The starting design was a 77-residue minibinder whose two helices lay against a bacterial PAS domain S-box protein.

Target sequence: MSADEIKSSENGKENTMEREELFSATFEQAAVGIAHMAPDGQWLRVNRKLCDIVGYSRDELIKLTFQDITFPADLETDLEYVRQMLADEIKTYSMEKRYIRKDKSIVWINLTVSLVRKHSGEPEYFISVVEDIMGHKQAEAALRETQRQLTLLIANLPGVVYRCRWKLGTHP

Starting design: DELLDFFEALLPLMEVVLERARRNVRERRRREEEAEDDDDEERRERRRLARAARARLARILDFYGQIMSIYNMLKSS

In silico complex, binder last:
């Protein structure tokens, strides 16, 4: 094959590669975690954001299942949604749950899942979107603690007979 | 085409994610408006939550726009 013939053949490959590179960059650089998972829960394809959220490399994560990194108390609820989805009872589901990072720390995430089926109707893979919500959870916990401290402070003031609700407009 | 099939599956999922993000923004604004008796610290935390919800919505909208642009390009080729 002459150099010109090799270059002409490579031009066709370059156009295909440019499309694949655009897709790959969009997938990898997404602001949300994205994954494909087998029907048995094994990770098939994961983007960079998901790896960053959970602290596993791509090569490590594809050797695991979502069950392996799901906080035990949250797993039963997730598996029930998966069962319903596989049975075609629901098309999508969303839930907040905890993942266990590689360093064993806990991260709260928001999970949204759908199932892709083959033309035969047989399950092919799940697509999931994962968002880190630790900042949201930390802000809510701080607010709840502040409200608890104020309730205790108000309950200890002289003449506080009516609970804190009178301050919320139930008492002039 | 594997790429086209991927985007056709991803777009409806992202629409669900987007609608949930929009609902969260509305909920955080409602809670912020209803909490008129909060002290200054509680008010700061509610504002932080509302800003976080809007920032999340913005990131999701931006990504949705990116995947729609790529999908339309692939579909027309």
């Amino acid at each position: 094959m002459s150099a010109d013939e090799i270059k002409s053949s490579e031009n066709g490959k370059e156009n295909t590669m440019e499309r694949e590179e655009l897709f790959s960059a969009t997938f990898e650089q997404a602001a949300v975690g994205i994954a494909h998972m087998a029907p048995d829960g094994q990770w098939l394809r994961v983007n960079r954001k998901l790896c960053d959220i959970v602290g596993y490399s791509r090569d490590e994560l594809i050797k695991l299942t979502f069950q392996d990194i799901t906080f035990p108390a949250d797993l039963e609820t997730d598996l029930e949604y998966v069962r319903q989805m596989l049975a075609d009872e629901i098309k999508t589901y969303s839930m907040e749950k905890r993942y266990i990072r590689k360093d064993k720390s806990i991260v709260w995430i928001n999970l949204t899942v759908s199932l892709v089926r083959k033309h035969s109707g047989e399950p092919e893979y799940f697509i999931s979107v994962v968002e880190d919500i630790m900042g949201h959870k930390q802000a809510e916990a701080a607010l709840r603690e502040t409200q608890r401290q104020l309730t205790l402070l108000i309950a200890n003031l002289p003449g506080v007979v009516y609970r804190c609700r009178w301050k919320l407009g139930t008492h002039p | 085409d594997e790429l086209l099939d991927f985007f056709e599956a991803l777009l409806p999922l992202m629409e669900v994610v987007l609608e949930r993000a929009r609902r969260n923004v509305r909920e955080r604004r409602r809670r912020e408006e209803e909490a008129e008796d909060d002290d200054d610290e509680e008010r700061r935390e509610r504002r932080r939550l509302a800003r976080a919800a809007r920032a999340r919505l913005a990131r999701i909208l931006d990504f949705y726009g990116q995947i729609m642009s790529i999908y339309n390009m692939l579909k027309s080729s």

All structures and effects described here were computed, and none was measured by experiment.

On the binder's first helix, Leu3, Phe6 and Phe7 gathered around target Phe23, while binder Leu13, Val16 and Val17 covered the target strands near Thr112 and Val129. The second helix ran from target Leu143 past Val32 to Leu22. Salt bridges joined binder Asp1, Arg28 and Arg56 to target Arg19, Glu140 and Glu131, respectively. Each candidate was made from and compared with the working design, the best found up to that point.

## Candidate 1: positions 1 and 59

With aspartate 1 to glutamine and arginine 59 to tyrosine, predicted binding worsened. Binder Asp1 had paired with target Arg19, and binder Arg59 had rested against target Ala31. The variant could not be placed reliably, so its contacts were unknown. Losing the charge pair may have hurt, but the two effects could not be separated. Neither mutation was kept.

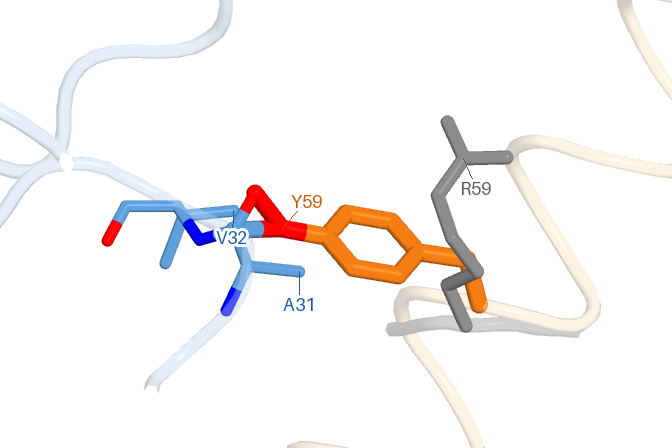
Arginine 59 to tyrosine near target Ala31 and Val32, with the old side chain gray, the new one orange and target residues blue. In every panel, a dashed line is a polar contact in that particular model; a bond that most other predictions lack is treated as absent in the text.

## Candidate 2: positions 37 and 39

The variant with aspartate 37 to glutamate and aspartate 39 to leucine seemed, in the model, to bind less strongly than the working design. Both positions lay in the loop between the binder's helices, where Asp37 had no stable partner and Asp39 only grazed target Leu150. No trustworthy complex emerged, and the old contacts did not explain the loss. The pair was dropped.

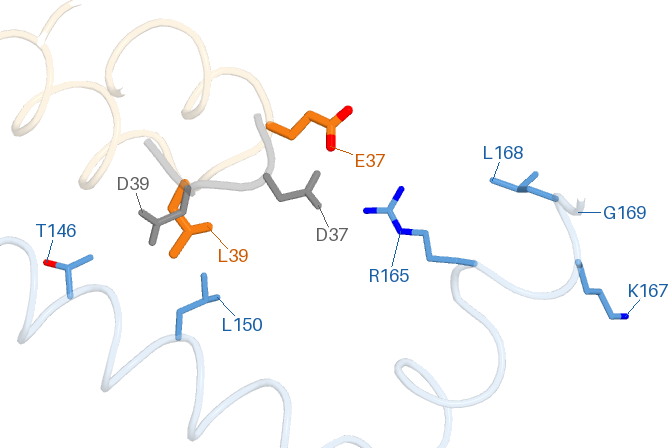
Aspartate 37 to glutamate and aspartate 39 to leucine, with target Thr146, Leu150, Arg165 and Lys167.

## Candidate 3: positions 6 and 42

After phenylalanine 6 to tryptophan and glutamate 42 to alanine, the binder was predicted to bind tighter. Binder Trp6 preserved the contacts with target Phe23, Phe27 and His36 and added a hydrogen bond to that histidine. Tryptophan offers a broader ring than phenylalanine and an NH donor, which plausibly suited this aromatic, partly polar patch. On the second helix, Ala42 only brushed target Leu143 and Thr146, whereas glutamate had lain against both and Gln147. Neither mutation was tested alone, and both were carried forward.

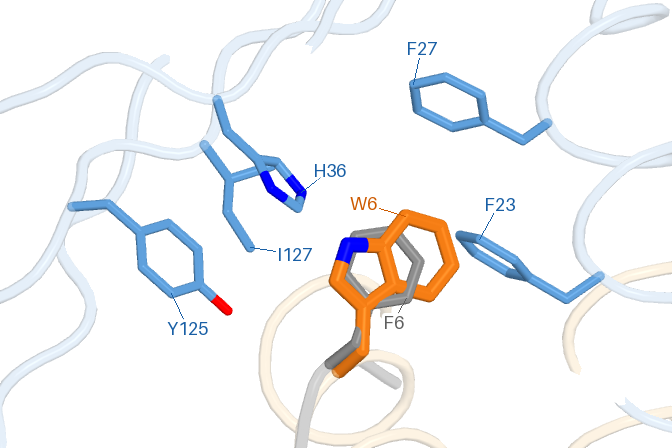
Phenylalanine 6 to tryptophan among target Phe23, Phe27, His36, Tyr125 and Ile127.

## Candidate 4: position 3

The leucine 3 to tyrosine form gripped the target more tightly in the model. Near the start of the first helix, leucine had contacted target Arg19 and Phe23, and tyrosine reached Glu20 as well. Binder Phe7 also gained contact with target Thr26. A ring with a polar tip probably suited this boundary between aromatic and charged residues. Tyr3 joined the working design.

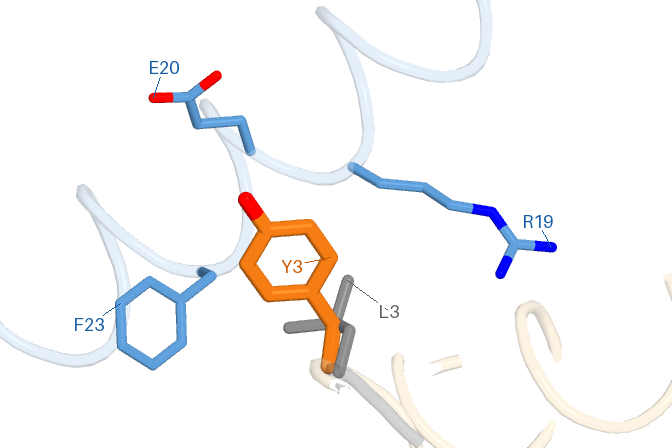
Leucine 3 to tyrosine beside target Arg19, Glu20 and Phe23.

## Candidate 5: position 42

With alanine 42 to tyrosine, the binder was expected to bind much as before. Where alanine had skimmed the target helix, tyrosine lay against its Leu143, Gln147 and Leu150 and hydrogen-bonded to Gln147. These added contacts brought no clear benefit, showing that a larger interface need not be a better one. Ala42 stayed.

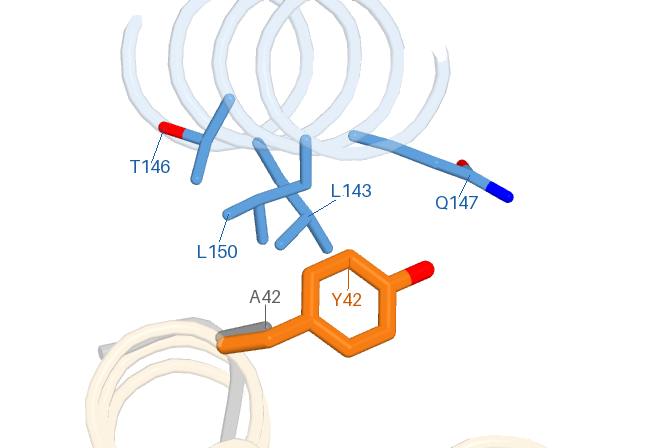
Alanine 42 to tyrosine beside target Leu143, Thr146, Gln147 and Leu150.

## Candidate 6: position 20

Computed binding with arginine 20 to methionine worsened. Both side chains reached from the first helix to Ser94 on a target strand, so the contacts did not explain the difference. Arginine's charge may have suited this polar surface better than a nonpolar chain did. The working design retained Arg20.

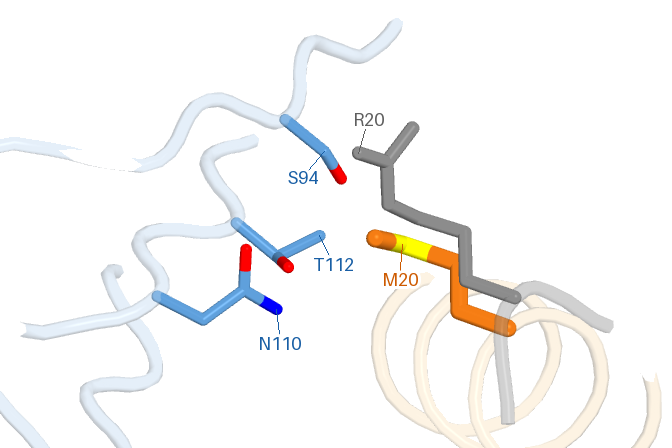
Arginine 20 to methionine near target Ser94, Asn110 and Thr112.

## Candidate 7: position 59

The arginine 59 to tryptophan variant appeared, by prediction, to bind far less strongly than the working design. Binder Arg59, on the second helix, had no persistent contact by this stage, and tryptophan settled against target Ala31 and Val32. However, binder Phe63 lost target Val32 and Ile34. Binder Arg20 also traded target Ser94 for Asn110 and a salt bridge with Glu96, and binder Leu13 gained target Ser114. The bulky ring may have displaced its neighbor and shifted the interface. It was not kept.

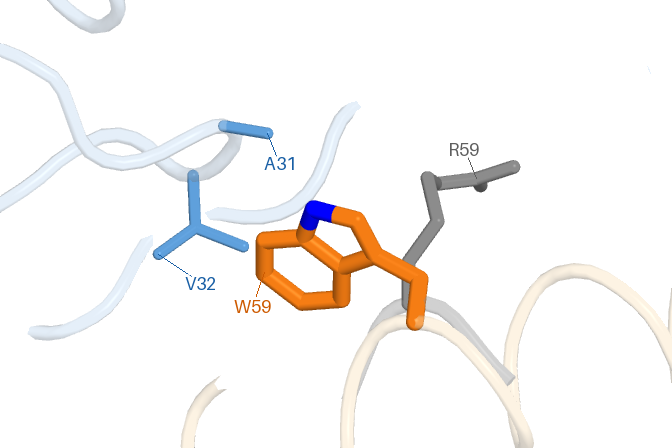
Arginine 59 to tryptophan beside target Ala31 and Val32.

## Candidate 8: position 41

After glutamate 41 to aspartate, the model suggested that the binder bound about as before. This second-helix side chain became shorter but kept its charge and its faint contact with target Thr146. Its length apparently mattered little, and Glu41 remained.

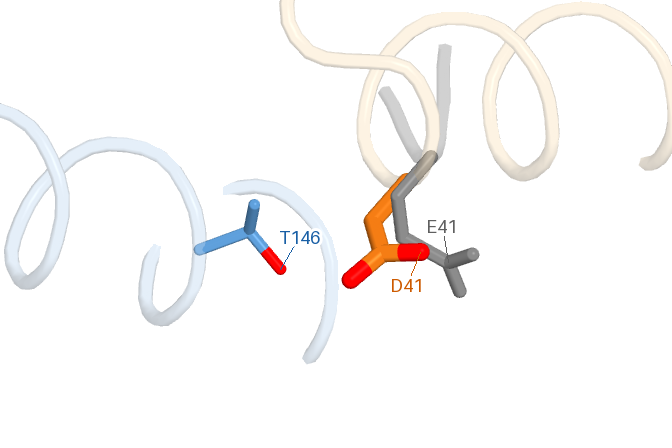
Glutamate 41 to aspartate near target Thr146.

## Candidate 9: positions 31 and 56

The form with arginine 31 to leucine and arginine 56 to glutamine was predicted to grip about as tightly as the working design. Binder position 31 had no lasting contact in either form. At binder position 56, a hydrogen bond replaced the salt bridge to target Glu131. Meanwhile, binder Arg20 left target Ser94 for a salt bridge with Glu96, and binder Phe7 and Leu13 gained target Phe23 and Ser114, respectively. Gains and losses may have balanced, and neither mutation was adopted.

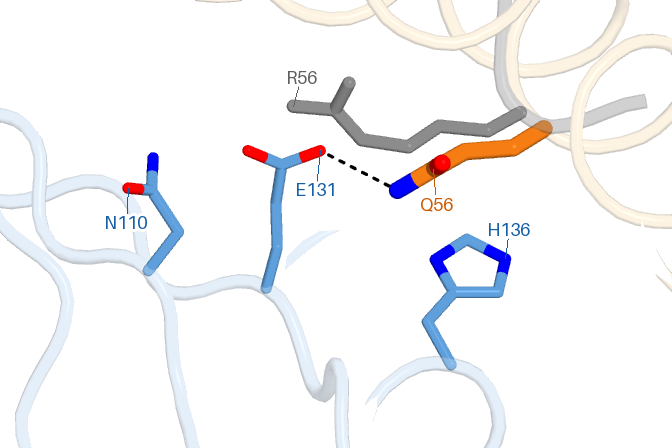
Arginine 56 to glutamine with target Asn110, Glu131 and His136.

## Candidate 10: positions 20 and 56

With arginine 20 to methionine and arginine 56 to glutamine, the binder was expected to bind far less avidly. The arginines had contacted target Ser94 and Glu131, and without them no dependable placement was found. Binder Arg20 may have compensated for Gln56 in candidate 9 through a salt bridge that methionine could not form. The working design was unchanged.

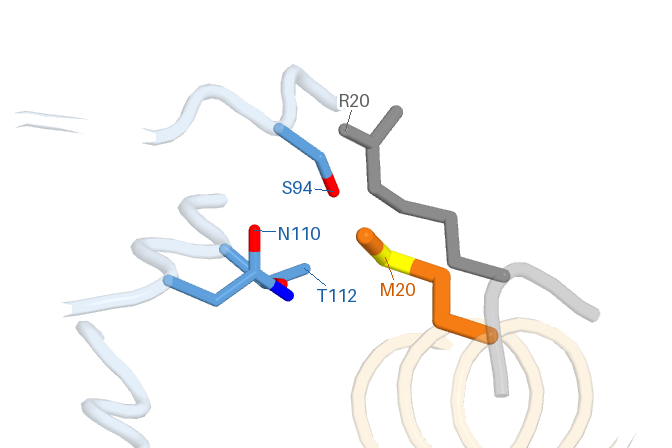
Arginine 20 to methionine with target Ser94, Asn110 and Thr112.

## Candidate 11: position 13

Predicted binding with leucine 13 to tyrosine worsened sharply. Binder Leu13 had sat against Thr112, Val113, Ile127 and Val129 on the target strands. The variant's position was uncertain, but a reasonable inference was that the large, rigid ring did not fit between helix and sheet. The mutation was discarded.

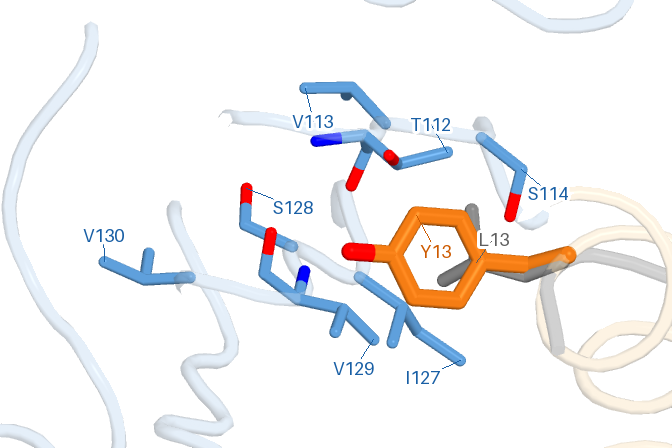
Leucine 13 to tyrosine, with the variant laid onto the earlier design's pose, near target Thr112, Val113, Ile127 and Val129.

## Candidate 12: positions 41 and 42

The variant with glutamate 41 to glutamine and alanine 42 to glycine seemed, as modelled, to bind about as strongly as the working design. Binder Gln41 still grazed target Thr146, while Gly42 gave up alanine's slight contacts with target Leu143 and Thr146. As in candidates 5 and 8, these positions appeared to contribute little. Neither mutation was retained.

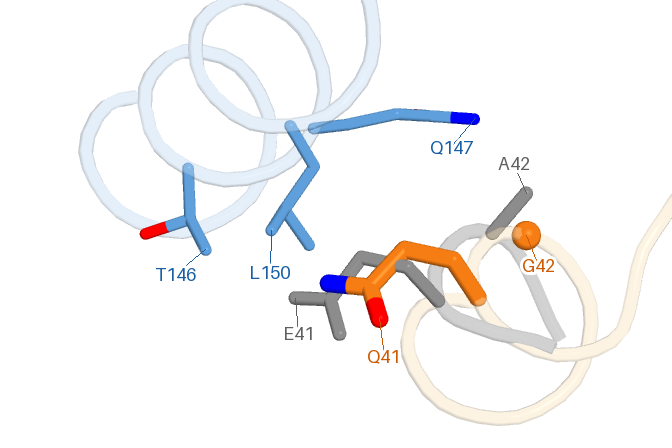
Glutamate 41 to glutamine and alanine 42 to glycine, with the old binder laid onto the new pose, near target Thr146, Gln147 and Leu150.

## Candidate 13: positions 13, 20 and 60

After leucine 13 to alanine, arginine 20 to methionine and isoleucine 60 to aspartate, the binder was computed to bind tighter. The local contacts did not explain this. Binder Ala13 only skimmed the strands that leucine had covered, and Met20 merely brushed target Ser94. On the second helix, Ile60 had lightly contacted target Val32 and Glu131, and aspartate put a like charge beside that glutamate.

The gains lay elsewhere. Binder Trp6 reached target Tyr125 and Ile127, and the backbone of binder Ala9 hydrogen-bonded to target Ser114. A smaller residue at position 13 may have let the helix settle closer, consistent with the result for tyrosine, although no single mutation could be credited. All three were carried forward, including the methionine that had been unfavorable alone.

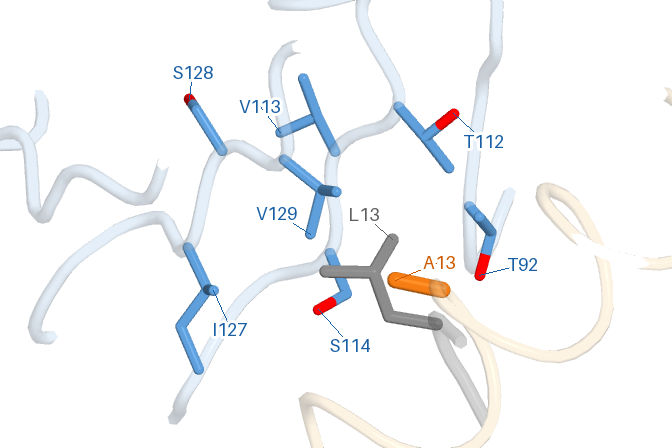
Leucine 13 to alanine facing target Thr92, Thr112, Ser114, Ile127 and Val129.

## Candidate 14: positions 12 and 45

The form with proline 12 to leucine and glutamate 45 to leucine had a tighter predicted grip. Binder Leu12 rested against target Thr92, which proline had scarcely reached, and binder Leu45 contacted target Ala142 as well as glutamate's old partner, Leu143. Binder Phe7, Arg28 and Glu41 also regained contacts with target Phe23, His136 and Thr146, respectively. Removing proline may have steadied the first helix, while Leu45 plausibly matched a nonpolar patch. Both were kept, their separate contributions unknown.

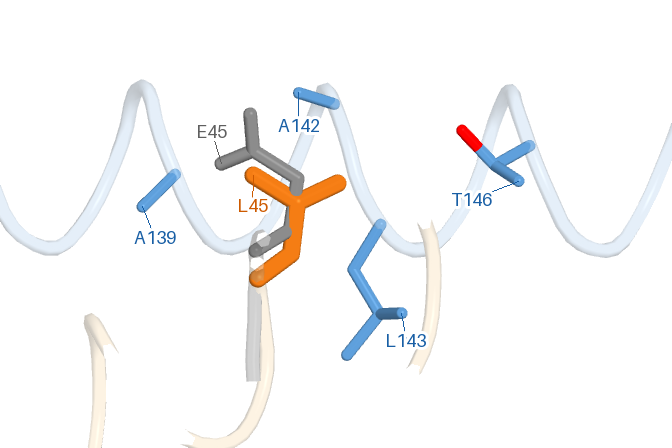
Glutamate 45 to leucine beside target Ala139, Ala142, Leu143 and Thr146.

## Candidate 15: positions 6, 17 and 39

With tryptophan 6 to isoleucine, valine 17 to leucine and aspartate 39 to isoleucine, the binder was expected to bind much less avidly. Binder Trp6 had spanned the target's aromatic patch, Val17 had met target Thr112, and Asp39 had grazed target Thr146 and Leu150. The new complex could not be modelled with confidence. Losing tryptophan's ring and hydrogen bond was a plausible cause, though the other mutations could have contributed. All were dropped.

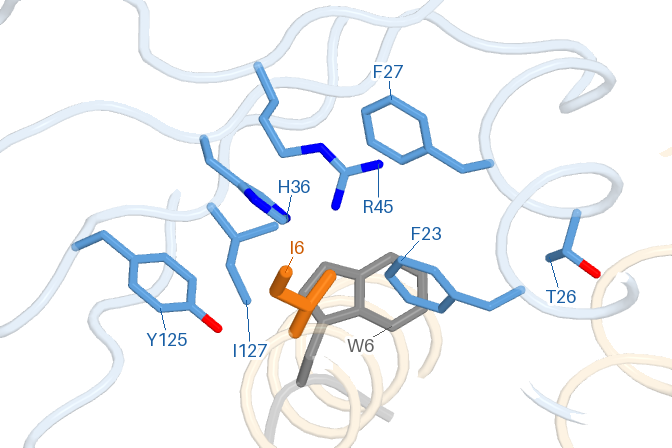
Tryptophan 6 to isoleucine among target Phe23, Thr26, Phe27, His36, Tyr125 and Ile127.

## Candidate 16: positions 45 and 46

Modelled binding with leucine 45 to phenylalanine and arginine 46 to histidine worsened. Both original side chains had pressed against target Leu143, and Leu45 against target Ala142, but the new rings only brushed Leu143. Binder Glu41 and Leu49 also lost target Thr146 and His136, respectively. Rigid rings perhaps fitted between these helices less well than flexible chains. Neither mutation was kept.

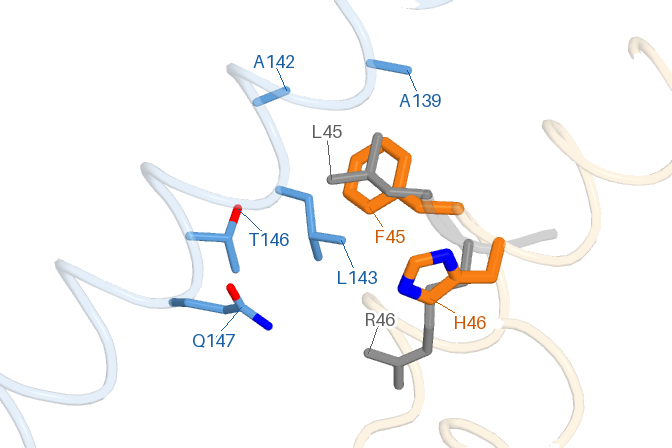
Leucine 45 to phenylalanine and arginine 46 to histidine near target Ala142, Leu143 and Thr146.

## The final design

Candidate 14 was the best overall and was predicted to bind far better than the starting design, with a confidently modelled interface. It carried the new residues Tyr3, Trp6, Leu12, Ala13, Met20, Ala42, Leu45 and Asp60.

Final sequence: DEYLDWFEALLLAMEVVLEMARRNVRERRRREEEAEDDDDEARRLRRRLARAARARLARDLDFYGQIMSIYNMLKSS

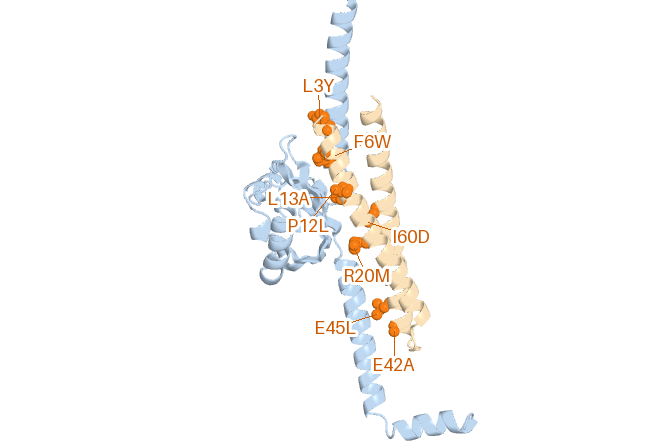
The whole final complex, with the target pale blue, the binder pale orange and side chains that differ from the start as orange spheres.

The predictions favored aromatic binder residues around target Phe23: tyrosine at position 3 and tryptophan at 6, the latter hydrogen-bonded to target His36. Over the target strands they favored leucine at binder position 12 and a small residue at 13, and against target Leu143 they favored binder Leu45 beside the original Arg46. Of these gains, only Tyr3 was established alone. Binder Phe7 and Phe63 supplied further nonpolar contact, Asp1, Arg28 and Arg56 supplied salt bridges, and positions 41 and 42 tolerated varied side chains.

The predictions disfavored bulky rings at binder positions 13 and 59, rings at 45 and 46 together, and a combination that removed Trp6. Methionine in place of binder Arg20 was favored only alongside Ala13 and Asp60, and was especially costly when Arg56 was also replaced. Above all, they favored side chains that fitted the target without costing their neighbors contact with it.